The target is a heterokaryon incompatibility protein, or possibly one domain of it, from fungi of the Colletotrichum gloeosporioides species complex. Its site is a broad, mostly helical surface mixing aromatic, aliphatic and polar side chains.

Target sequence: MPSRMESTPLYEALDADGKQIRLIKVNSGLEYAQVTVTLEIASLKDEPSFAALSYVWGDPAITEEISVNGHTCRVTKNLAAALRHILKQQEAITNVQQQQLGWSVQPISRVWADALCINQNDIEERNQQVAMMVELYSSAYVVLSWLSSVDGDLPFTFETLDSIFREVEIENNGEFEAVVSRPQWVQKYAVFARPRMDDWVRGFKNLAELPYWRRVWIFQEVVLSRNLVYLCPSGAIH

Our starting point is a three-helix minibinder of 80 residues: IPERFKGSPQTQVNSLLRVDIASSQLIVDLLEAFLDIEDKKANRKELKRLIKIFKKAKKEAEDLLDSGKFTMLDWYEARK

The two are predicted to dock like this:
């Protein structure tokens, strides 16, 4: 894990009453594709601009070296891949956000990722940071859901599920049964999907078997985020 | 912060569990609607398998909510 360094200038104490968090400032200029970042302290009270990363940590034994505040640190390969993807795919990510918002947005340069931004060896800090995670995800300008370090060319099913869940207000006390029991949209959707049911079933099976979904269902990020962008190795998906 | 997520960390995690329960039920209802119109045996088998998976996920979330013992820290460890 990234916090085994003895000098500990990497992790200065956070002020919990000040709602302080650490943010990853992702730099470009990679040599041999090594990710180079800095950690900086910010306060949620100051309304900082940042993206929050939602991701599966991955196998802790499969790691990659990155540079953090000039120190060599090891993180899981999945986290390193997510950070590298954010650097490489800024245009795709901003294009998806522009479609959602209707105006240009700045490239994402500050990211929150729990594995690196929380000092995992400090139990008191971890508990305090975890207690703030609902506010943190709600404060992020965008939540980036890193679906896989493997290219997942998501099929027909993902776009149809996204459309359905956009029509359902998850925040409205879970009235999903009333929506699903409305025959008009259920019948229309079932008839529309019938000629391509093989494609739909295959796509849904593949989507449901992604590691991201097996640990946490996306609906939590949907209800917390102001904006949500799904990332996979091949690009960005709304 | 949405109104149902205001409050203590325990109130927040209980609301997250309710989202999981409701969305799992929505997925089950959708999969059952597709099963009602699908004739192909291979697709019917897979739809039935997926329905069982999401019914189990809903039941697990309900049990955690009813226990009153699932904390925000438990949620954090589960999502890793």
């Amino acid at each position: 894990m990234p916090s085994r360094m003895e000098s500990t200038p990497l992790y200065e104490a956070l002020d919990a009453d000040g709602k302080q968090i650490r943010l990853i400032k992702v730099n470009s200029g990679l040599e041999y594709a090594q990710v180079t970042v800095t950690l900086e302290i910010a306060s949620l009270k100051d309304e900082p601009s940042f993206a929050a990363l939602s991701y599966v940590w991955g196998d802790p034994a499969i790691t990659e070296e990155i540079s953090v505040n000039g120190h060599t640190c090891r993180v899981t390969k999945n986290l390193a891949a997510a950070l590298r993807h954010i650097l490489k795919q800024q245009e795709a990510i901003t294009n998806v956000q522009q479609q959602q918002l209707g105006w240009s947005v700045q490239p994402i340069s500050r990211v929150w990722a729990d594995a690196l931004c929380i000092n995992q060896n400090d139990i008191e800090e971890r508990n305090q940071q975890v207690a703030m995670m609902v506010e943190l995800y709600s404060s992020a300008y965008v939540v980036l859901s890193w679906l896989s370090s493997v290219d997942g060319d998501l099929p027909f099913t993902f776009e149809t599920l996204d459309s359905i869940f956009r029509e359902v207000e998850i925040e409205n006390n879970g009235e999903f049964e009333a929506v699903v029991s409305r025959p008009q949209w259920v019948q229309k959707y079932a008839v529309f999907a019938r000629p391509r049911m093989d494609d739909w079933v295959r796509g849904f099976k593949n989507l449901a078997e992604l590691p991201y979904w097996r640990r946490v269902w996306i609906f939590q990020e949907v209800v917390l985020s102001r904006n949500l962008v799904y990332l996979c190795p091949s690009g960005a998906i709304h | 912060i949405p109104e149902r997520f205001k409050g203590s960390p325990q109130t927040q995690v209980n609301s997250l569990l309710r989202v999981d329960i409701a969305s799992s039920q929505l997925i089950v209802d959708l999969l059952e609607a597709f099963l009602d119109i699908e004739d192909k045996k291979a697709n019917r088998k897979e739809l039935k398998r997926l329905i069982k998976i999401f019914k189990k996920a809903k039941k697990e979330a309900e049990d955690l909510l009813d226990s009153g013992k699932f904390t925000m820290l438990d949620w954090y460890e589960a999502r890793k």

All structures and binding outcomes here are computed, not measured. Each design modifies the best design so far, and only improvements are carried forward. Mutated residues belong to the binder, and the partners they touch belong to the target.

## Design 1

I37 rests on target A190, R194 and M197, while K40 forms a salt bridge with D198. Do I37→V and K40→S raise, lower or preserve predicted binding?

Result: They preserve it, and are not kept. The shorter valine loses M197 and serine gives up the salt bridge, so both contacts appear dispensable.

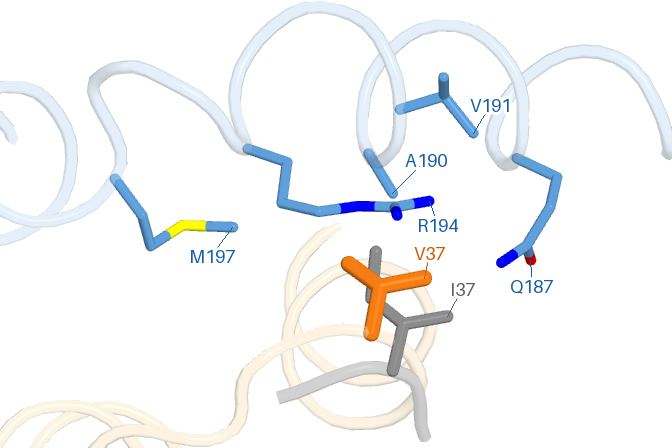
I37→V, with the old side chain gray, the new one orange, and target residues including A190, R194 and M197 blue. In every panel, a dashed line is a polar contact in that particular model; the description keeps to bonds found in a majority of the models.

## Design 2

In the first helix, D20 hydrogen-bonds to target Q220, and S24 has no lasting partner. Do D20→P and S24→N strengthen or weaken the modelled complex?

Result: They strengthen it, and both are carried forward. Proline sits against V216 and Q220, while asparagine stays free. Proline often strains a helix, but its nonpolar ring may suit V216 better than a charge does. We cannot separate the two mutations' contributions.

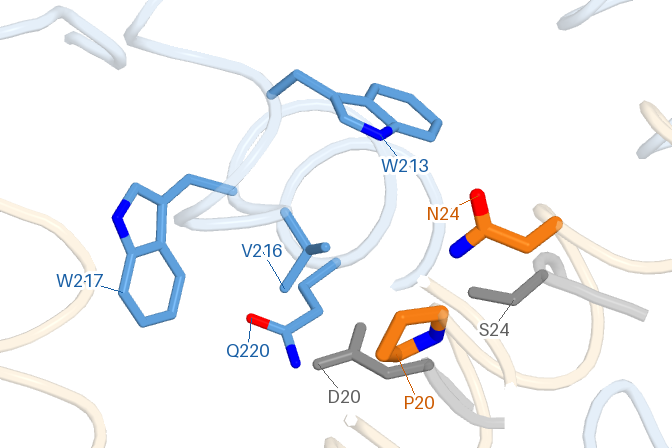
D20→P and S24→N with target W213, V216, W217 and Q220.

## Design 3

T11 in the first helix and K56 and A61 in the second make no regular contact. Do T11→I, K56→E and A61→T reduce predicted affinity?

Result: No, predicted affinity seems to increase, and all three join the best design so far. Only threonine finds a partner, hydrogen-bonding to target Y212. That bond plausibly helps, though the other mutations could act indirectly.

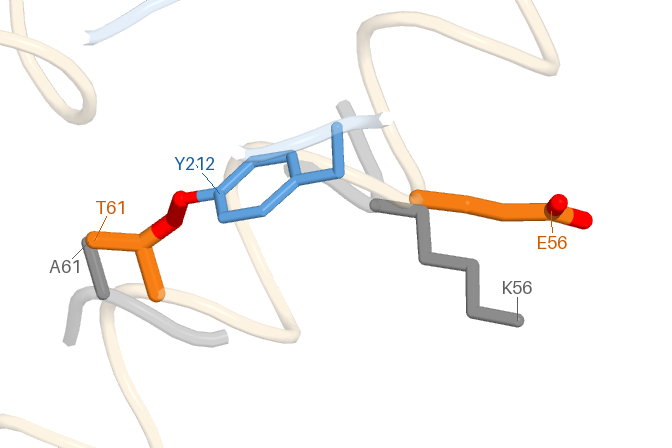
A61→T and K56→E with target Y212.

## Design 4

Q25 touches target V180, and L64 in the second helix leans on W213. Are Q25→E and L64→Y likely to harm binding?

Result: Yes, the predicted harm is large. Glutamate leaves V180, tyrosine meets W217 instead of W213, and the binder repositions. A charge beside valine, or extra bulk beside tryptophan, may fit poorly.

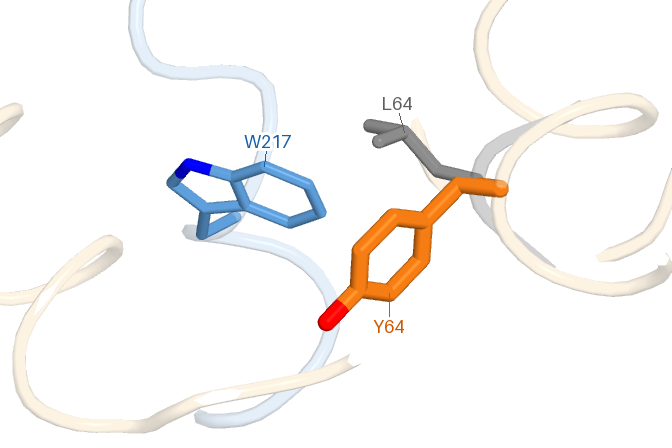
L64→Y with target W217, the old binder overlaid on the new pose.

## Design 5

Loop residues I1 and E38 touch target E135 and M197 respectively, and D29 touches V186. Do I1→M, D29→A and E38→T help, hurt or make no difference?

Result: They hurt predicted binding badly. Alanine retains V186, but methionine leaves E135, threonine only grazes M197, and the binder shifts. The loop contacts may help to position it.

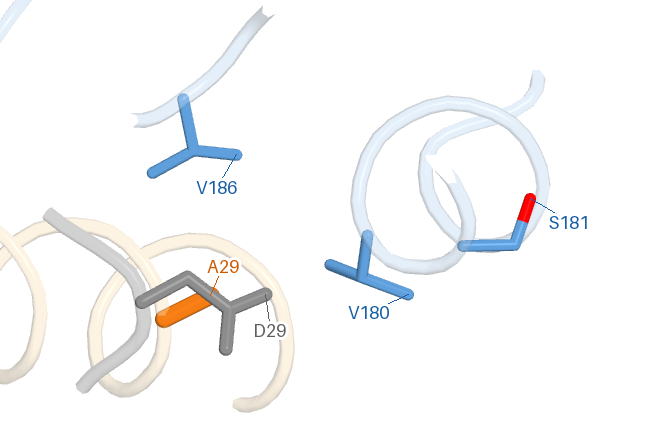
D29→A with target V180, S181 and V186.

## Design 6

I1 touches target E135, F54 nestles against F204, L207 and A208, and terminal K80 lies on W57 near the positive R126. Do I1→Y, F54→R and K80→I raise, lower or preserve predicted binding?

Result: They lower it sharply. Isoleucine keeps W57 and removes a like-charge pairing, but tyrosine leaves E135 and arginine merely brushes L207 and A208. Putting a charge into that nonpolar patch is a likely cost.

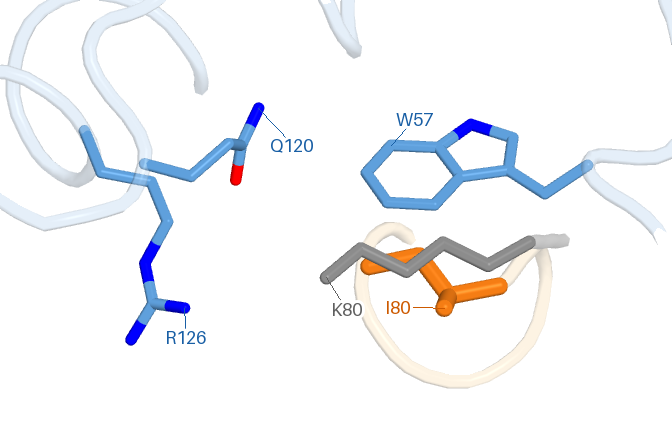
K80→I with target W57, Q120 and R126.

## Design 7

Q12 lies against target V134, and T61 hydrogen-bonds to Y212. Do Q12→N and T61→S strengthen or weaken the modelled complex?

Result: They weaken it greatly. Asparagine loses V134, and serine loses the Y212 bond despite retaining a hydroxyl. Each side chain is just one carbon smaller, suggesting that reach and shape matter alongside the polar group.

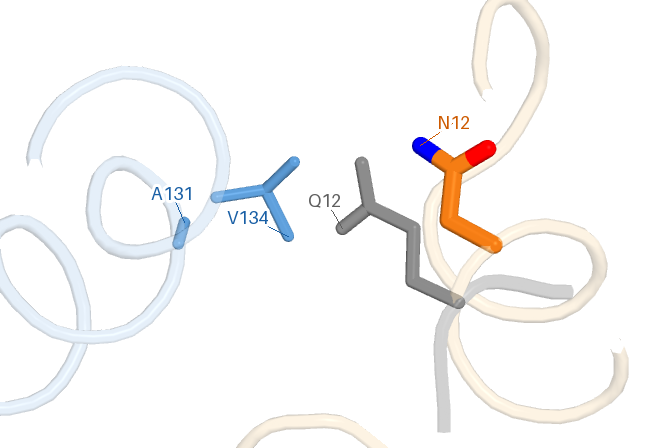
Q12→N with target A131 and V134.

## Design 8

In the first helix, V19 contacts target F219, Q220 and V223, and A22 contacts F176. Do V19→I and A22→M reduce predicted affinity?

Result: No, predicted affinity seems steady, and neither is kept. Both hold their partners, and methionine also reaches E177. There appears to be room for larger nonpolar groups, but little reward.

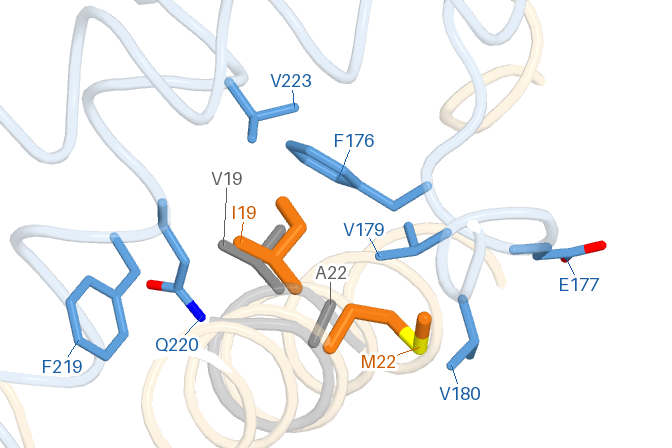
V19→I and A22→M with target F176, E177, F219, Q220 and V223.

## Design 9

L31 touches target F204. In the third helix, Y76 hydrogen-bonds to D114 and Q120 and lies against R126, V130 and M133. Are L31→F and Y76→Q likely to harm binding?

Result: Yes, they are predicted to be very harmful. Phenylalanine adds W200. Glutamine bonds to R126 and keeps V130 but loses both original hydrogen bonds, probably because it lacks tyrosine's reach.

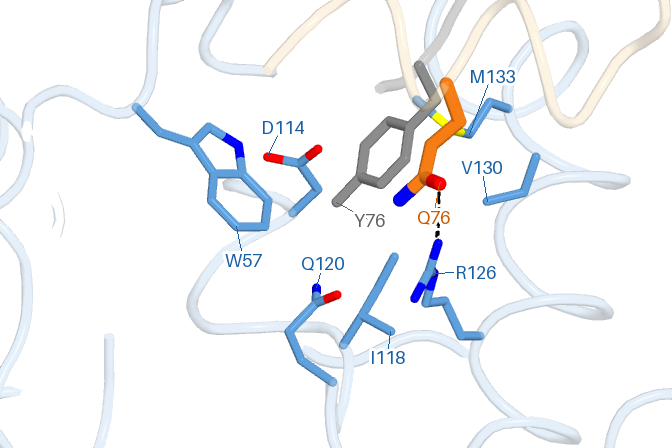
Y76→Q with target D114, Q120, R126, V130 and M133.

## Design 10

P9 skims target A131, L31 touches F204, and loop residue F70 rests on W213. Do P9→A, L31→I and F70→Y help, hurt or make no difference?

Result: They hurt predicted binding substantially. The first two keep their partners, but tyrosine leaves W213, and binder F54 loses target F204. The added hydroxyl, or isoleucine's different branching, may upset the nonpolar fit.

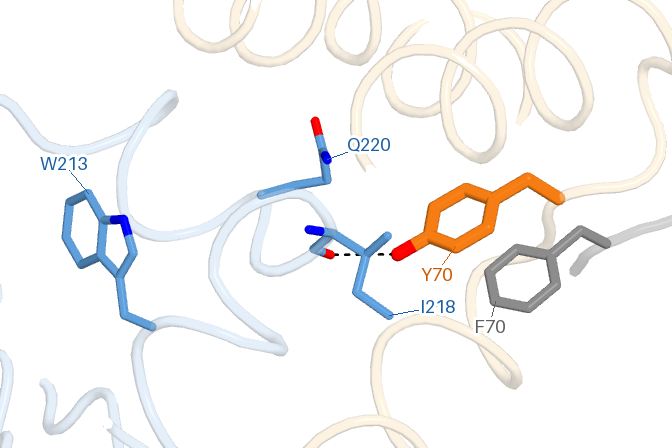
F70→Y with target W213, I218 and Q220.

## Design 11

P20 meets target V216 and Q220, E38 meets M197, and L47 meets V201. Do P20→M, E38→D and L47→Y raise, lower or preserve predicted binding?

Result: They lower it greatly. Aspartate keeps M197, tyrosine adds it, and methionine trades Q220 for F219. Binder L16 also loses its backbone hydrogen bond to target Q220, so the first helix may sit less well despite the new contacts.

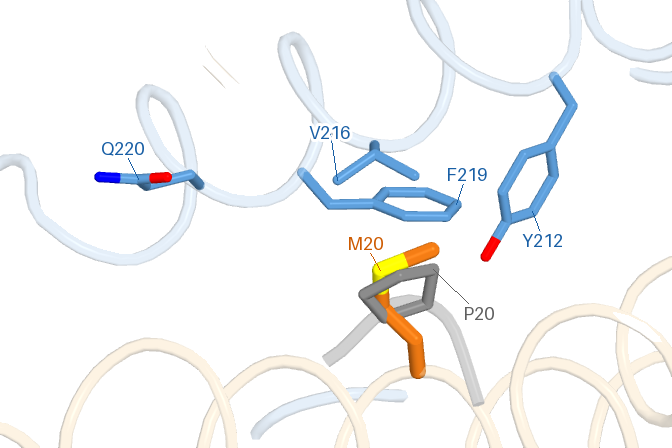
P20→M with target Y212, V216, F219 and Q220.

## Design 12

S23 touches target F165, while F34 fits among A190, A193, M197, W200 and F204. Do S23→L and F34→L strengthen or weaken the modelled complex?

Result: They do neither, and are not kept. L23 switches to F219, and L34 loses A193 and F204. Binder L30 gains target Y189, W200 and F204, perhaps compensating for the missing ring.

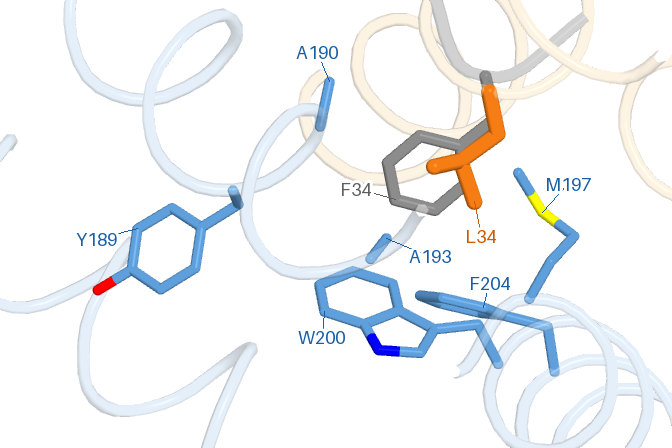
F34→L with target A190, A193, M197, W200 and F204.

## Design 13

S23 lies against target F165, while L31 and F54 converge on F204 from different helices. Do S23→Y, L31→K and F54→L reduce predicted affinity?

Result: Yes, predicted affinity seems to fall steeply. Tyrosine meets F219, lysine and leucine both lose touch with the target, and the binder moves. Disrupting the hydrophobic cluster around F204 is a plausible cause.

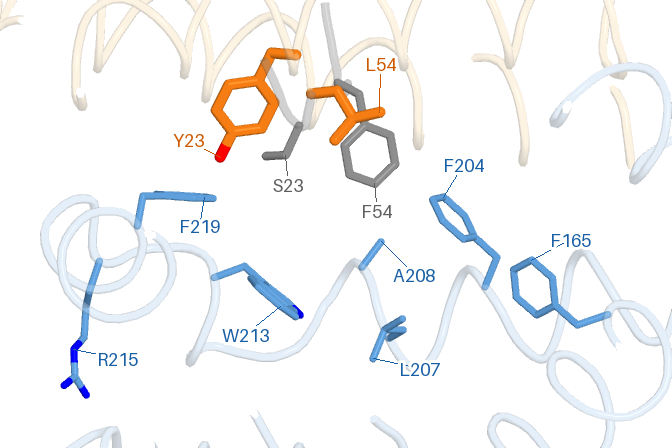
F54→L and S23→Y with target F165, F204, L207, A208 and F219.

## Design 14

R18 grazes target E177, R49 grazes K205, and Y76 bonds to D114 and Q120. Are R18→Y, R49→Y and Y76→R likely to harm binding?

Result: Yes, severe harm is predicted. In an altered pose, Y18 touches F219 and Y49 bonds to E209. R76 loses the tyrosine's contacts and sits near target R126, where the two positive charges probably repel.

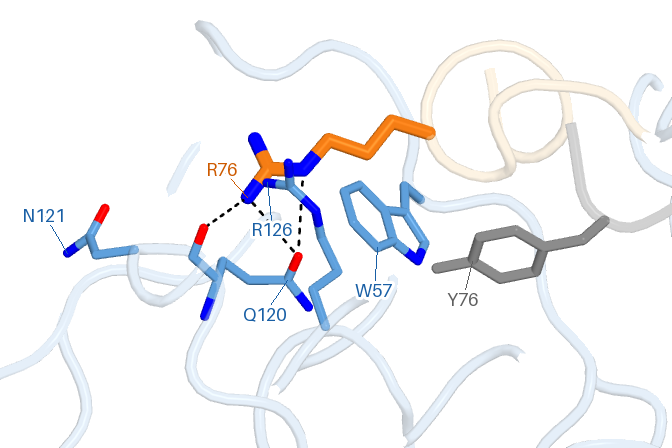
Y76→R with target W57, Q120 and R126, the old binder overlaid on the new pose.

## Design 15

F70 rests on target W213, and Y76 links D114 and Q120. Do F70→I and Y76→N help, hurt or make no difference?

Result: They hurt predicted binding greatly. The binder shifts, with isoleucine just brushing F219 and asparagine finding no stable partner. The smaller side chains probably cannot fill the spaces the rings leave.

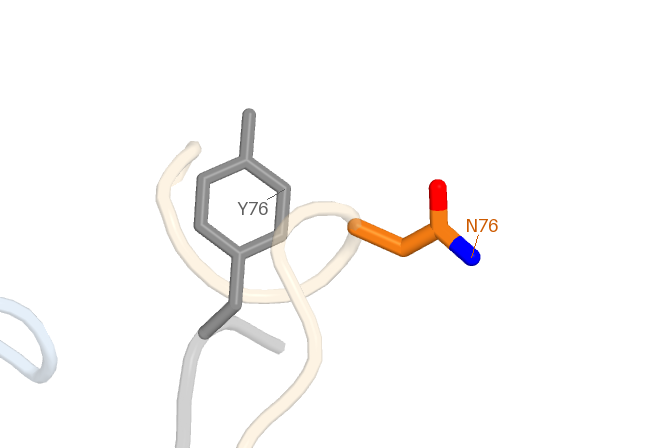
Y76→N, with the old binder overlaid on the new pose.

## Design 16

L26 sits among target I164, F165, V180 and W185, while W75 touches M133 and hydrogen-bonds to Q220. Do L26→T and W75→Q raise, lower or preserve predicted binding?

Result: They lower it sharply. Threonine retains only F165 and W185, and glutamine exchanges both partners for W217. Each sacrifices nonpolar surface, so either could be responsible.

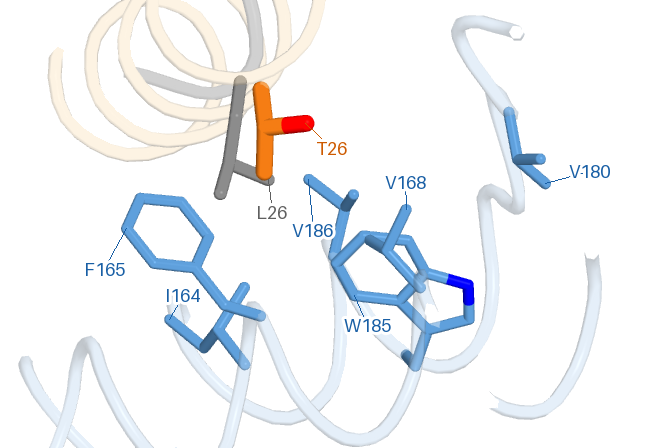
L26→T with target I164, F165, V180 and W185.

## Design 17

L17 lightly touches target W213 and Q220, and A78 in the third helix sits against W213. Do L17→N and A78→V strengthen or weaken the modelled complex?

Result: They weaken it greatly. Asparagine bonds to the backbone of V223 and valine meets W217, but the binder shifts and its opening loop loses contacts. The new bond apparently cannot offset that rearrangement, whose trigger is unclear.

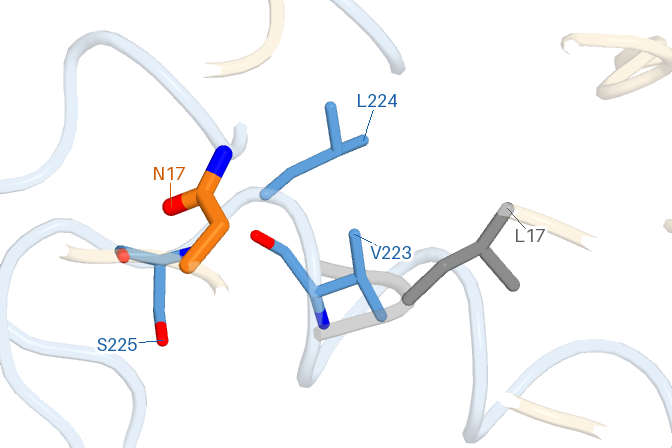
L17→N with target V223, L224 and S225, the old binder overlaid on the new pose.

## What does this target want?

Design 3 is the best overall. It carries T11→I, D20→P, S24→N, K56→E and A61→T, and is predicted to bind far better than the start.

Final sequence: IPERFKGSPQIQVNSLLRVPIASNQLIVDLLEAFLDIEDKKANRKELKRLIKIFKEAKKETEDLLDSGKFTMLDWYEARK

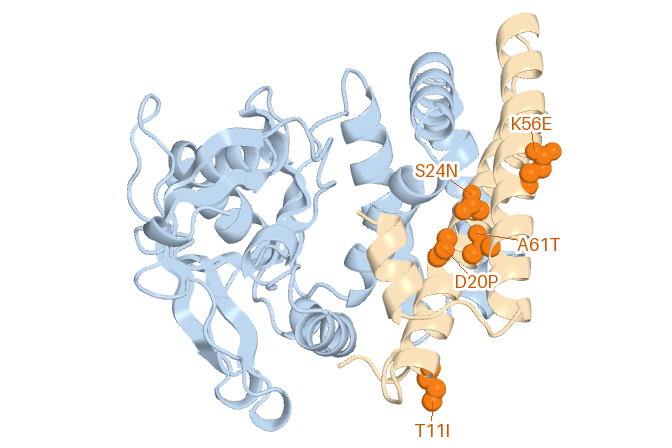
The final complex, with the target pale blue, the binder pale orange and side chains that differ from the start as orange spheres.

The predictions favor a hydrophobic face spread across the binder: L26 in the target pocket around F165 and W185, L31 and F54 against target F204, and L64, F70 and a small A78 against target W213. They also favor binder P20 beside target V216 and Q220. Because mutations always come in groups, these individual roles remain inferences.

Around that face, they favor precisely placed polar side chains. Binder Y76 bonds to target D114 and Q120, W75 to target Q220, and T61 to target Y212, while binder Q12 reaches target V134. Modest nonpolar substitutions at binder positions 19, 22, 23, 34 and 37 appear tolerated, as does losing the K40 salt bridge.

The predictions argue against placing charges beside target F204, against shortening side chains that hold polar groups in place, and against replacing binder F54, F70 or Y76. Added contacts seem worthwhile only when the existing fit survives.